The binder covers a largely helical surface of its target, a winged helix-turn-helix transcriptional regulator from Thermotogota. Leucine, isoleucine and phenylalanine side chains form a hydrophobic patch there, bordered by lysines and acidic residues.

Target sequence: MKYEKGVAKMSGLEGNCEVHNPHDELCDRIAEKLPEESQIARAAELFKVFGDPTRLKILTLLSISECCVCDIAKLIDLSQSAVSHQLRILRQTRLVKYRKQGKEAFYSLDDEHVSEILSLGFEHAGEEQGGGR

Starting sequence of the 84-residue minibinder: DKVAKFINSLYEDLMKEMKELEEHEGLSEKDRRILRRMKIMARIARRMLLKAAKRADPEYIMRMARNIYEAVKERIDEIEKKVQ

Computed backbone of the complex, before any changes:
């Protein structure tokens, strides 16, 4: 295996496997580190919920401050019923929680992990720099 | 325009404080990550507020901007206490 930046080669096995089991030790190590299938499925569902622009806007607001449905609706220009529907989805997947204060319900992120996932997603996407798109 | 200037001034104030605190030697890695996260979210919130200002009552939007500012400022102050 070459150690350099890919002089003559590099991975002559790019995309192809020419020998039946040259990586048995590597495959064993990978198998030990794989999550259970149920964990993979739960994580996949979580990322599907994050994969909606409206829900990302809601999560961003809630990462900064508790908000009621009225305020969220005004900030992202949706009806209160549309926002309530999104909040139900987010609550069912444990991304947000709420508390009652008087007659109002104030929503917030369920825990710090949600905020971390959200911010890393925006950082990777490059949105904070205005990207020149 | 008056609302936009207000929103931007609050945002610039928060960003300045967070950047200065980020440079503090006593800041834990956990709190450094929290500040980085807060800066990203503040930038996005600023965009949402500016967009909402074009559609909604100026007084309402300025009050929301102040409430967001206070929430972020409170978190900054909590972190700042840890490094003192």

All structures and binding outcomes described here are computed predictions, and none is an experimental measurement.

In the starting model, binder helix 2 supplies most of the interface, running from R37, beside target E116, to R55, beside target D77. Helix 3 adds binder Y60, M64 and I68. Each variant is made from and compared with the parent sequence, meaning the best design up to that point. All mutations are in the binder.

## Variant 1: R47E and A52Q

With R47E and A52Q, both in helix 2, the design is expected to be a weaker binder than the starting sequence. Position 47 has no consistent target contact with either charge. Binder A52 rests against target L75, and glutamine extends this contact to target K74. However, binder R55 loses its hydrogen bonds to the backbone of both residues, and binder M48 loses contact with target T60. The larger side chain may displace this end of the helix, although the effects of the two mutations cannot be separated.

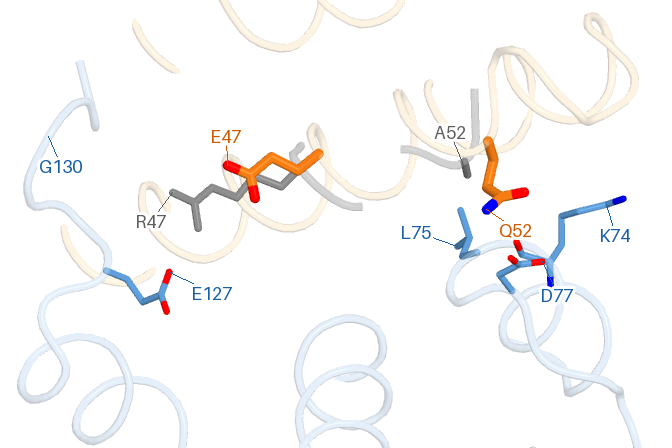
R47E and A52Q near target K74, L75, D77, E127 and G130, with old side chains in gray, new ones in orange and target residues in blue. Each close-up shows one of several predicted models, with close polar atoms joined by dashes; the text goes by what most predictions agree on, which may be fewer bonds.

## Variant 2: I34R

I34R is expected to leave binding about the same. Neither isoleucine nor arginine at this helix 2 position holds a contact with the target, which may explain why the added charge is tolerated. The parent sequence is unchanged.

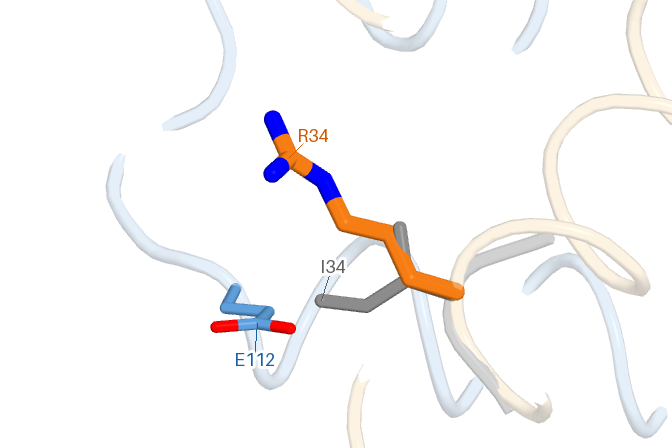
I34R, shown with target E112.

## Variant 3: L49Q

The L49Q variant is expected to be a comparable binder and is not carried forward. Binder L49, in helix 2, lies against target L75, and glutamine keeps that contact. Its methylene groups may offer enough nonpolar surface to stand in for leucine.

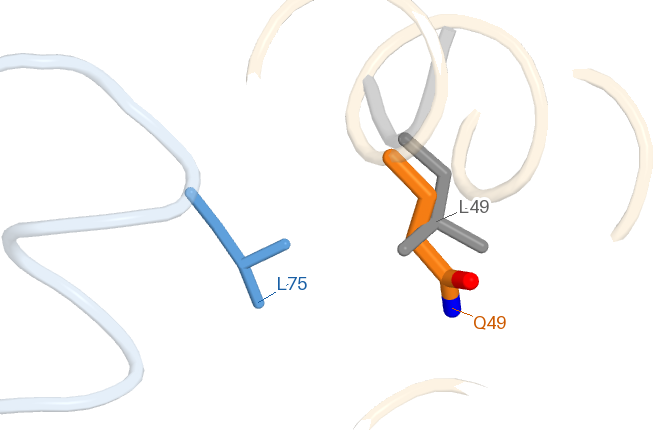
L49Q beside target L75.

## Variant 4: M41W and R43Q

Combining M41W and R43Q in helix 2 is expected to give a weaker binder. In the parent sequence, binder M41 nestles among target T60, I64, L118, S119 and F122, whereas binder R43 has no regular partner. The variant cannot be placed reliably on the target, so its contacts are unknown. A rigid indole plausibly fits poorly where a flexible methionine sits, but a contribution from R43Q cannot be excluded.

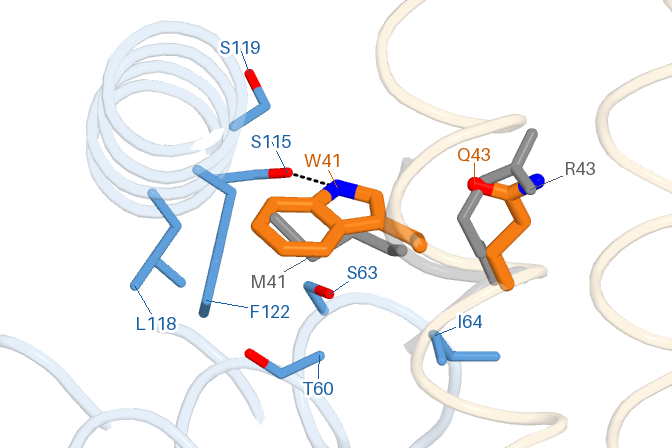
M41W and R43Q with target T60, S63, I64, S115, L118, S119 and F122.

## Variant 5: A52I

A52I on its own is expected to produce a weaker binder. The methyl group that meets target L75 is replaced by a side chain that branches next to the backbone, and the binding geometry becomes uncertain. Isoleucine is chemically compatible with a neighbouring leucine, so lack of room is the likelier problem.

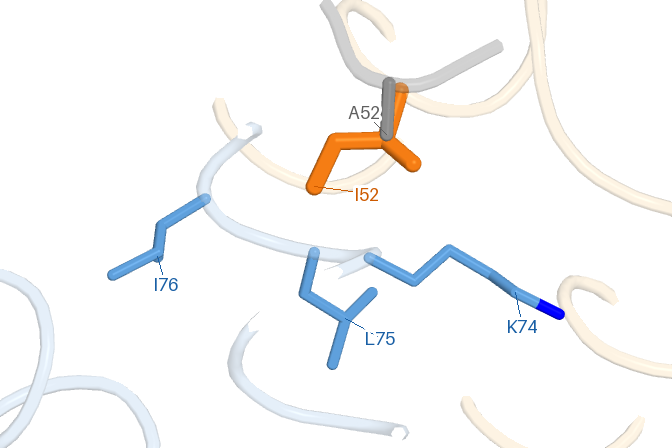
A52I next to target K74, L75 and I76.

## Variant 6: A52M

With A52M, the design is expected to be a much weaker binder. No dependable model of the complex shows what becomes of the contact with target L75. Methionine is unbranched and flexible, which suggests that the difficulty at binder position 52 extends beyond branching to size itself.

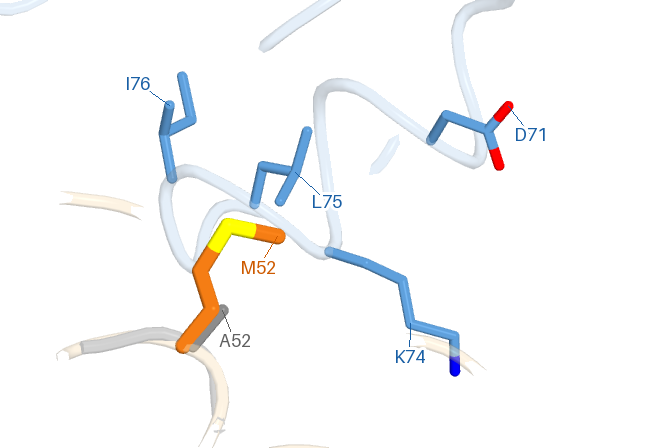
A52M, superimposed on the parent's pose, with target D71, K74, L75 and I76.

## Variant 7: A52L

The A52L variant is expected to be a much weaker binder, and its position on the target is unresolved. Leucine favors helices, so poor helix formation is an unlikely cause. All four larger residues tried at binder position 52 occur in variants with weaker predicted binding, consistent with a close approach to target L75 that leaves space for little more than alanine. The starting sequence remains the parent.

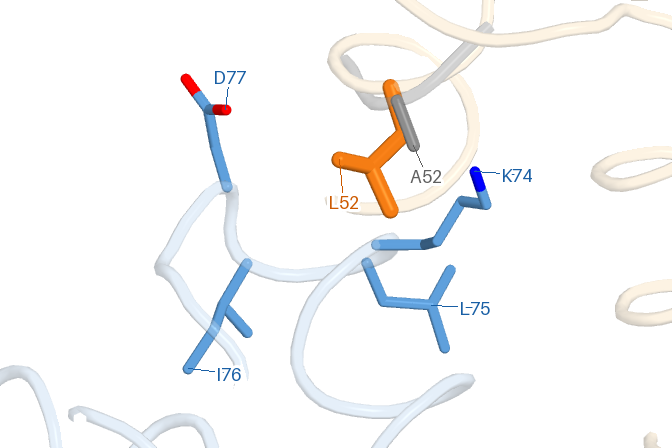
A52L, overlaid on the parent's pose, with target K74, L75, I76 and D77.

## Variant 8: M18I

M18I is expected to give a binder of similar strength and is not retained. The position lies in helix 1, away from the interface, and neither residue engages the target. Exchanging one hydrophobic side chain for another here appears to matter little.

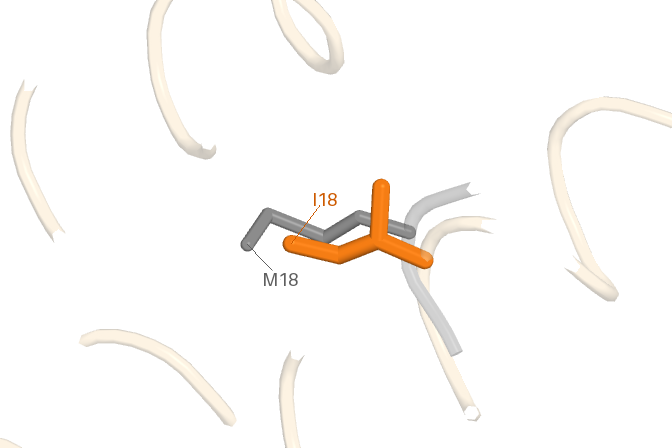
M18I, with no target residue near enough to be drawn.

## Variant 9: A56Q

A56Q is expected to make the design a stronger binder. Alanine, in the loop after helix 2, has no lasting contact with the target, whereas glutamine reaches target K74. Binder R55 gives up its hydrogen bond to the backbone of target L75, but the new contact seems to outweigh that loss. A long, neutral, polar side chain suits this edge of the patch, since it can lie along a lysine while staying hydrated. A56Q enters the parent sequence.

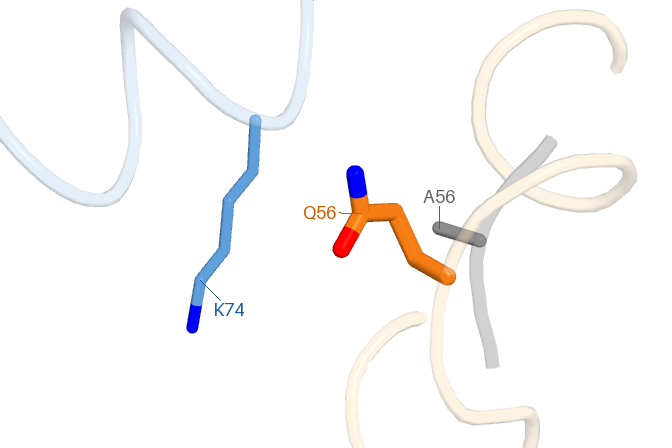
A56Q beside target K74.

## Variant 10: R43S and M48W

The variant carrying R43S and M48W in helix 2 is expected to be a much weaker binder than the new parent. Serine removes the glancing contact of binder R43 with target E128 and G130. Tryptophan keeps the contacts of M48 with target K57, T60 and L61 and adds target I76. Binder L49 also regains contact with target L75, and binder R55 recovers its hydrogen bond to that residue's backbone.

These gains do not explain the outcome. Accommodating the indole may strain the interface, or serine may destabilize the helix, and neither mutation is tested alone.

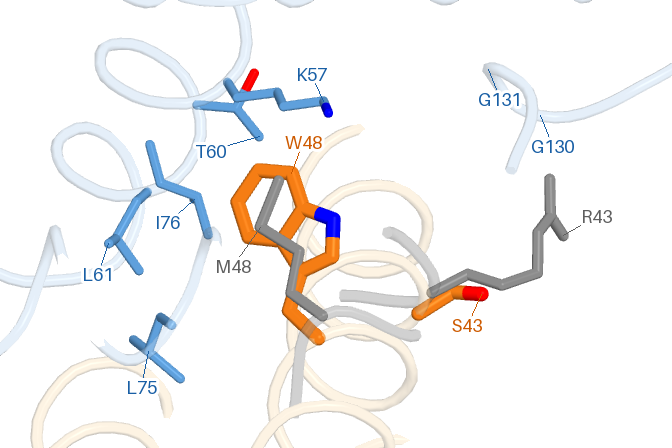
R43S and M48W with target K57, T60, L61, L75, I76, G130 and G131.

## Variant 11: E80A

With E80A, predicted binding is essentially unchanged, and the parent sequence is kept. Neither glutamate nor alanine at this site, late in helix 3, has a persistent target contact, so the charge seems dispensable for the interface.

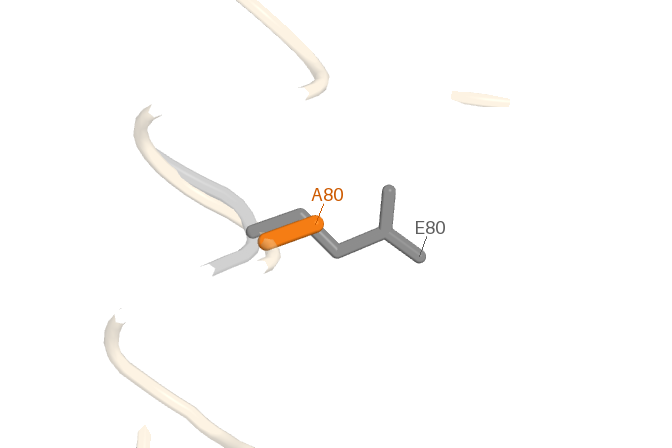
E80A, with no target residue close enough to appear.

## Variant 12: I68L

The I68L variant is expected to be a stronger binder. Both isomers at this helix 3 position touch target I64, but with leucine present, binder A71 meets that residue too. Moving the branch point away from the backbone may let the helix settle more closely, and the greater helix preference of leucine could also help. The parent sequence now carries A56Q and I68L.

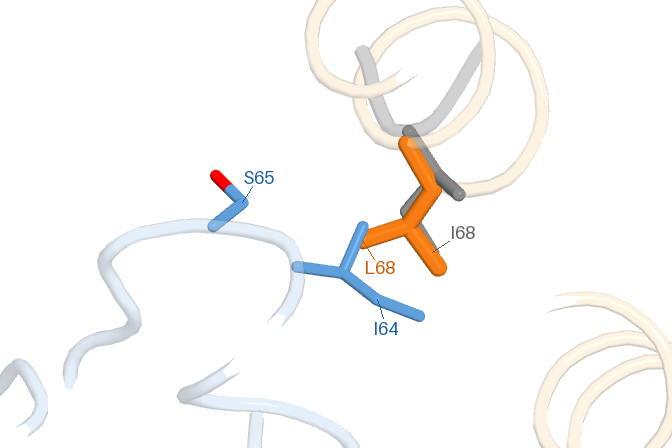
I68L with target I64 and S65.

## Variant 13: M48H

M48H is expected to yield a much weaker binder. Methionine lies against target K57, T60 and L61, whereas the histidine variant has no well-defined placement. A polar ring is probably a poor match for this mostly nonpolar site, where it would shed water with few hydrogen bonds in return. Together with the tryptophan variant, this hints that rigid rings fit badly at binder position 48.

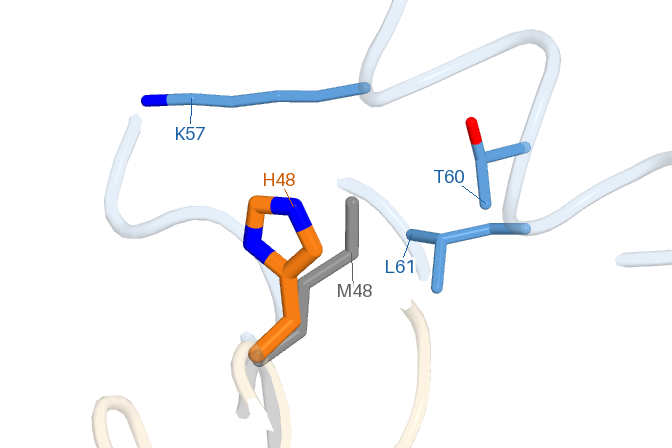
M48H with target K57, T60 and L61.

## Variant 14: R37L

With R37L in helix 2, the design is expected to be a weaker binder. Arginine in the parent and leucine in the variant both contact target S119, so the contacts alone offer no explanation. Binder R37 does form a salt bridge with target E116 in the starting model, suggesting that positive charge is useful near this acidic stretch. Arginine is retained.

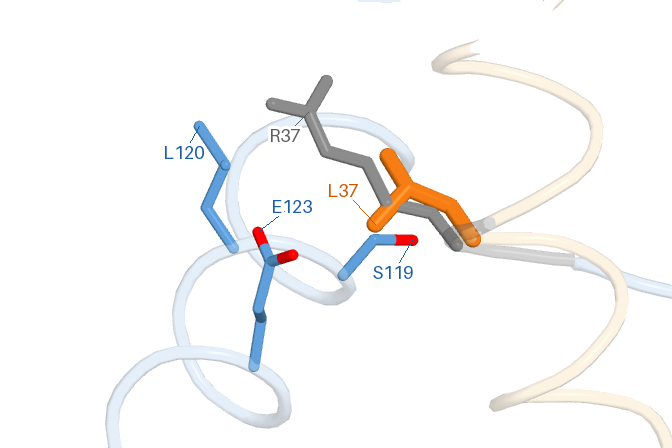
R37L near target S119, L120 and E123.

## Variant 15: I34R and M48I

Together, I34R and M48I are expected to give a stronger binder. Position 34 still makes no sustained target contact. Isoleucine at position 48 keeps target K57 and L61 and exchanges target T60 for L75, placing a compact aliphatic group against two leucines. Elsewhere, binder R37 gains a salt bridge with target E112, and binder R75 gains hydrogen bonds to the backbone of target S63 and I64.

Since I34R alone is neutral in the starting sequence, M48I is the likelier source of the gain, although it is not tested separately. Both mutations join the parent sequence.

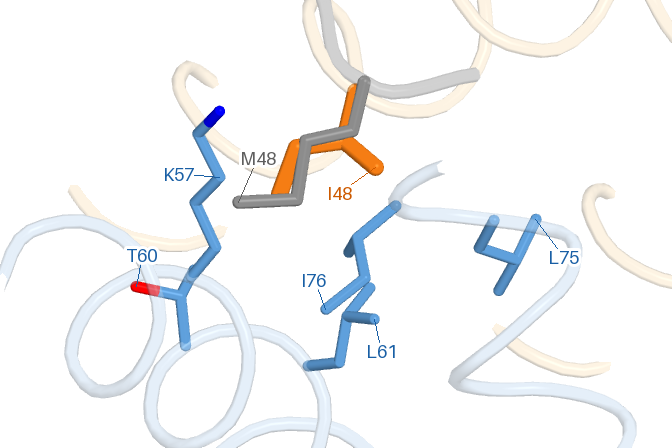
M48I among target K57, T60, L61, L75 and I76.

## Variant 16: I40N

The I40N variant is expected to be a weaker binder. Binder I40, in helix 2, leans on target E123, which asparagine only grazes, and binder I48 loses contact with target K57. Although glutamate is charged, its methylene groups offer a nonpolar surface that isoleucine probably covers better. The low helix preference of asparagine may add to the cost.

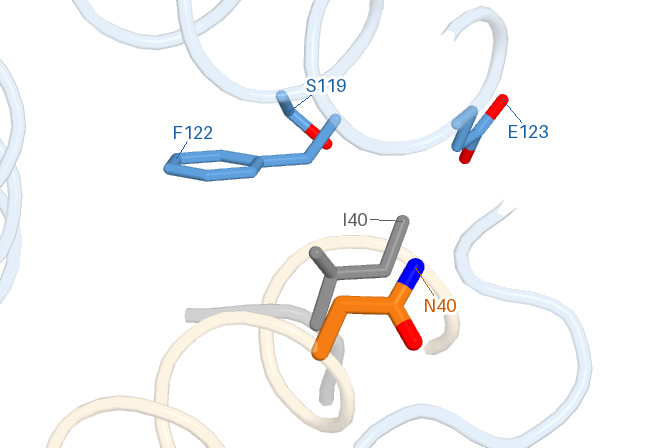
I40N with target S119, F122 and E123.

## Variant 17: L68F

L68F is expected to give a binder about as strong as the parent and is not adopted. Leucine touches only target I64, whereas phenylalanine also reaches target L61, S65, C67 and L75. The broader footprint brings no clear predicted benefit, perhaps because the cost of fitting the ring offsets the extra packing.

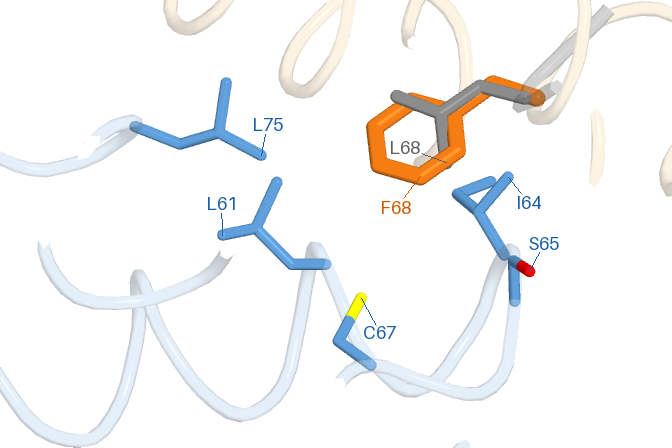
L68F with target L61, I64, S65, C67 and L75.

## Variant 18: R75K

With R75K in helix 3, the design is expected to be a similar binder. Lysine preserves the hydrogen bonds to the backbone of target S63 and I64, although it lacks arginine's packing against I64. Either basic side chain appears able to serve as a donor to these carbonyls. The parent sequence keeps arginine.

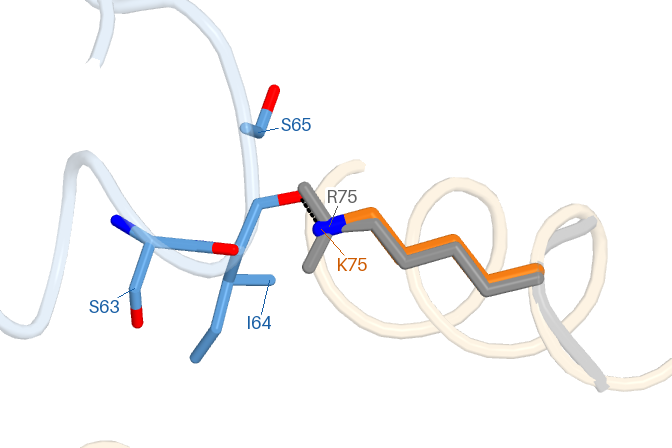
R75K with target S63, I64 and S65.

## The resulting design

The best design overall is variant 15, which carries I34R, M48I, A56Q and I68L. It is expected to be a much stronger binder than the starting sequence, and its interface is modelled with confidence.

Final sequence: DKVAKFINSLYEDLMKEMKELEEHEGLSEKDRRRLRRMKIMARIARRILLKAAKRQDPEYIMRMARNLYEAVKERIDEIEKKVQ

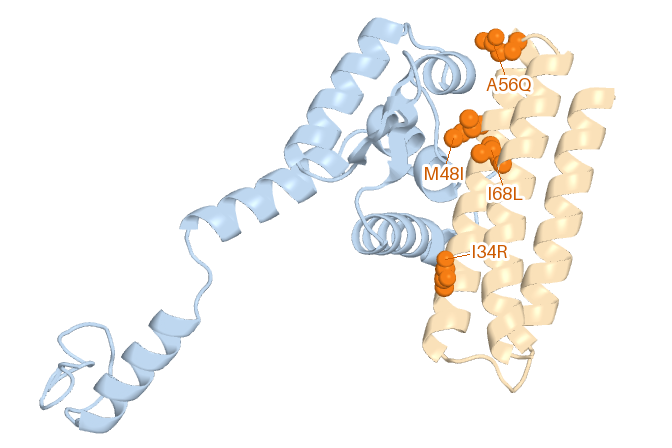
The whole final complex, with the target in pale blue, the binder in pale orange and side chains that differ from the start as orange spheres.

## What the target wants from a binder

The predictions favor an aliphatic core on helix 2. Binder M41 sits among target T60, S63, I64, L118, S119 and F122, binder I44 meets target T60 and F122, and binder I48 spans target K57, L61 and L75. Binder position 52 does best as alanine, and position 40 prefers isoleucine to asparagine. On helix 3, leucine or phenylalanine at position 68 suits target I64.

Around this core, the models favor polar and charged side chains. Binder R37 pairs with target E112 and E116, binder Q56 lies against target K74 and hydrogen bonds to its backbone, and arginine or lysine at binder position 75 reaches the backbone of target S63 and I64. Binder R55 pairs with target D77, while binder Y60 and M64 meet target D71. These three, like I44, are never varied, so their importance is inferred from contacts alone.

The predictions argue against enlarging binder A52, replacing R37 with leucine or placing histidine at position 48. Tryptophan at position 41 or 48 also looks unfavorable, although that evidence comes from double mutations. The single changes tried at binder positions 18, 34, 49 and 80 make little difference, and additional contacts from a larger side chain do not by themselves imply stronger predicted binding.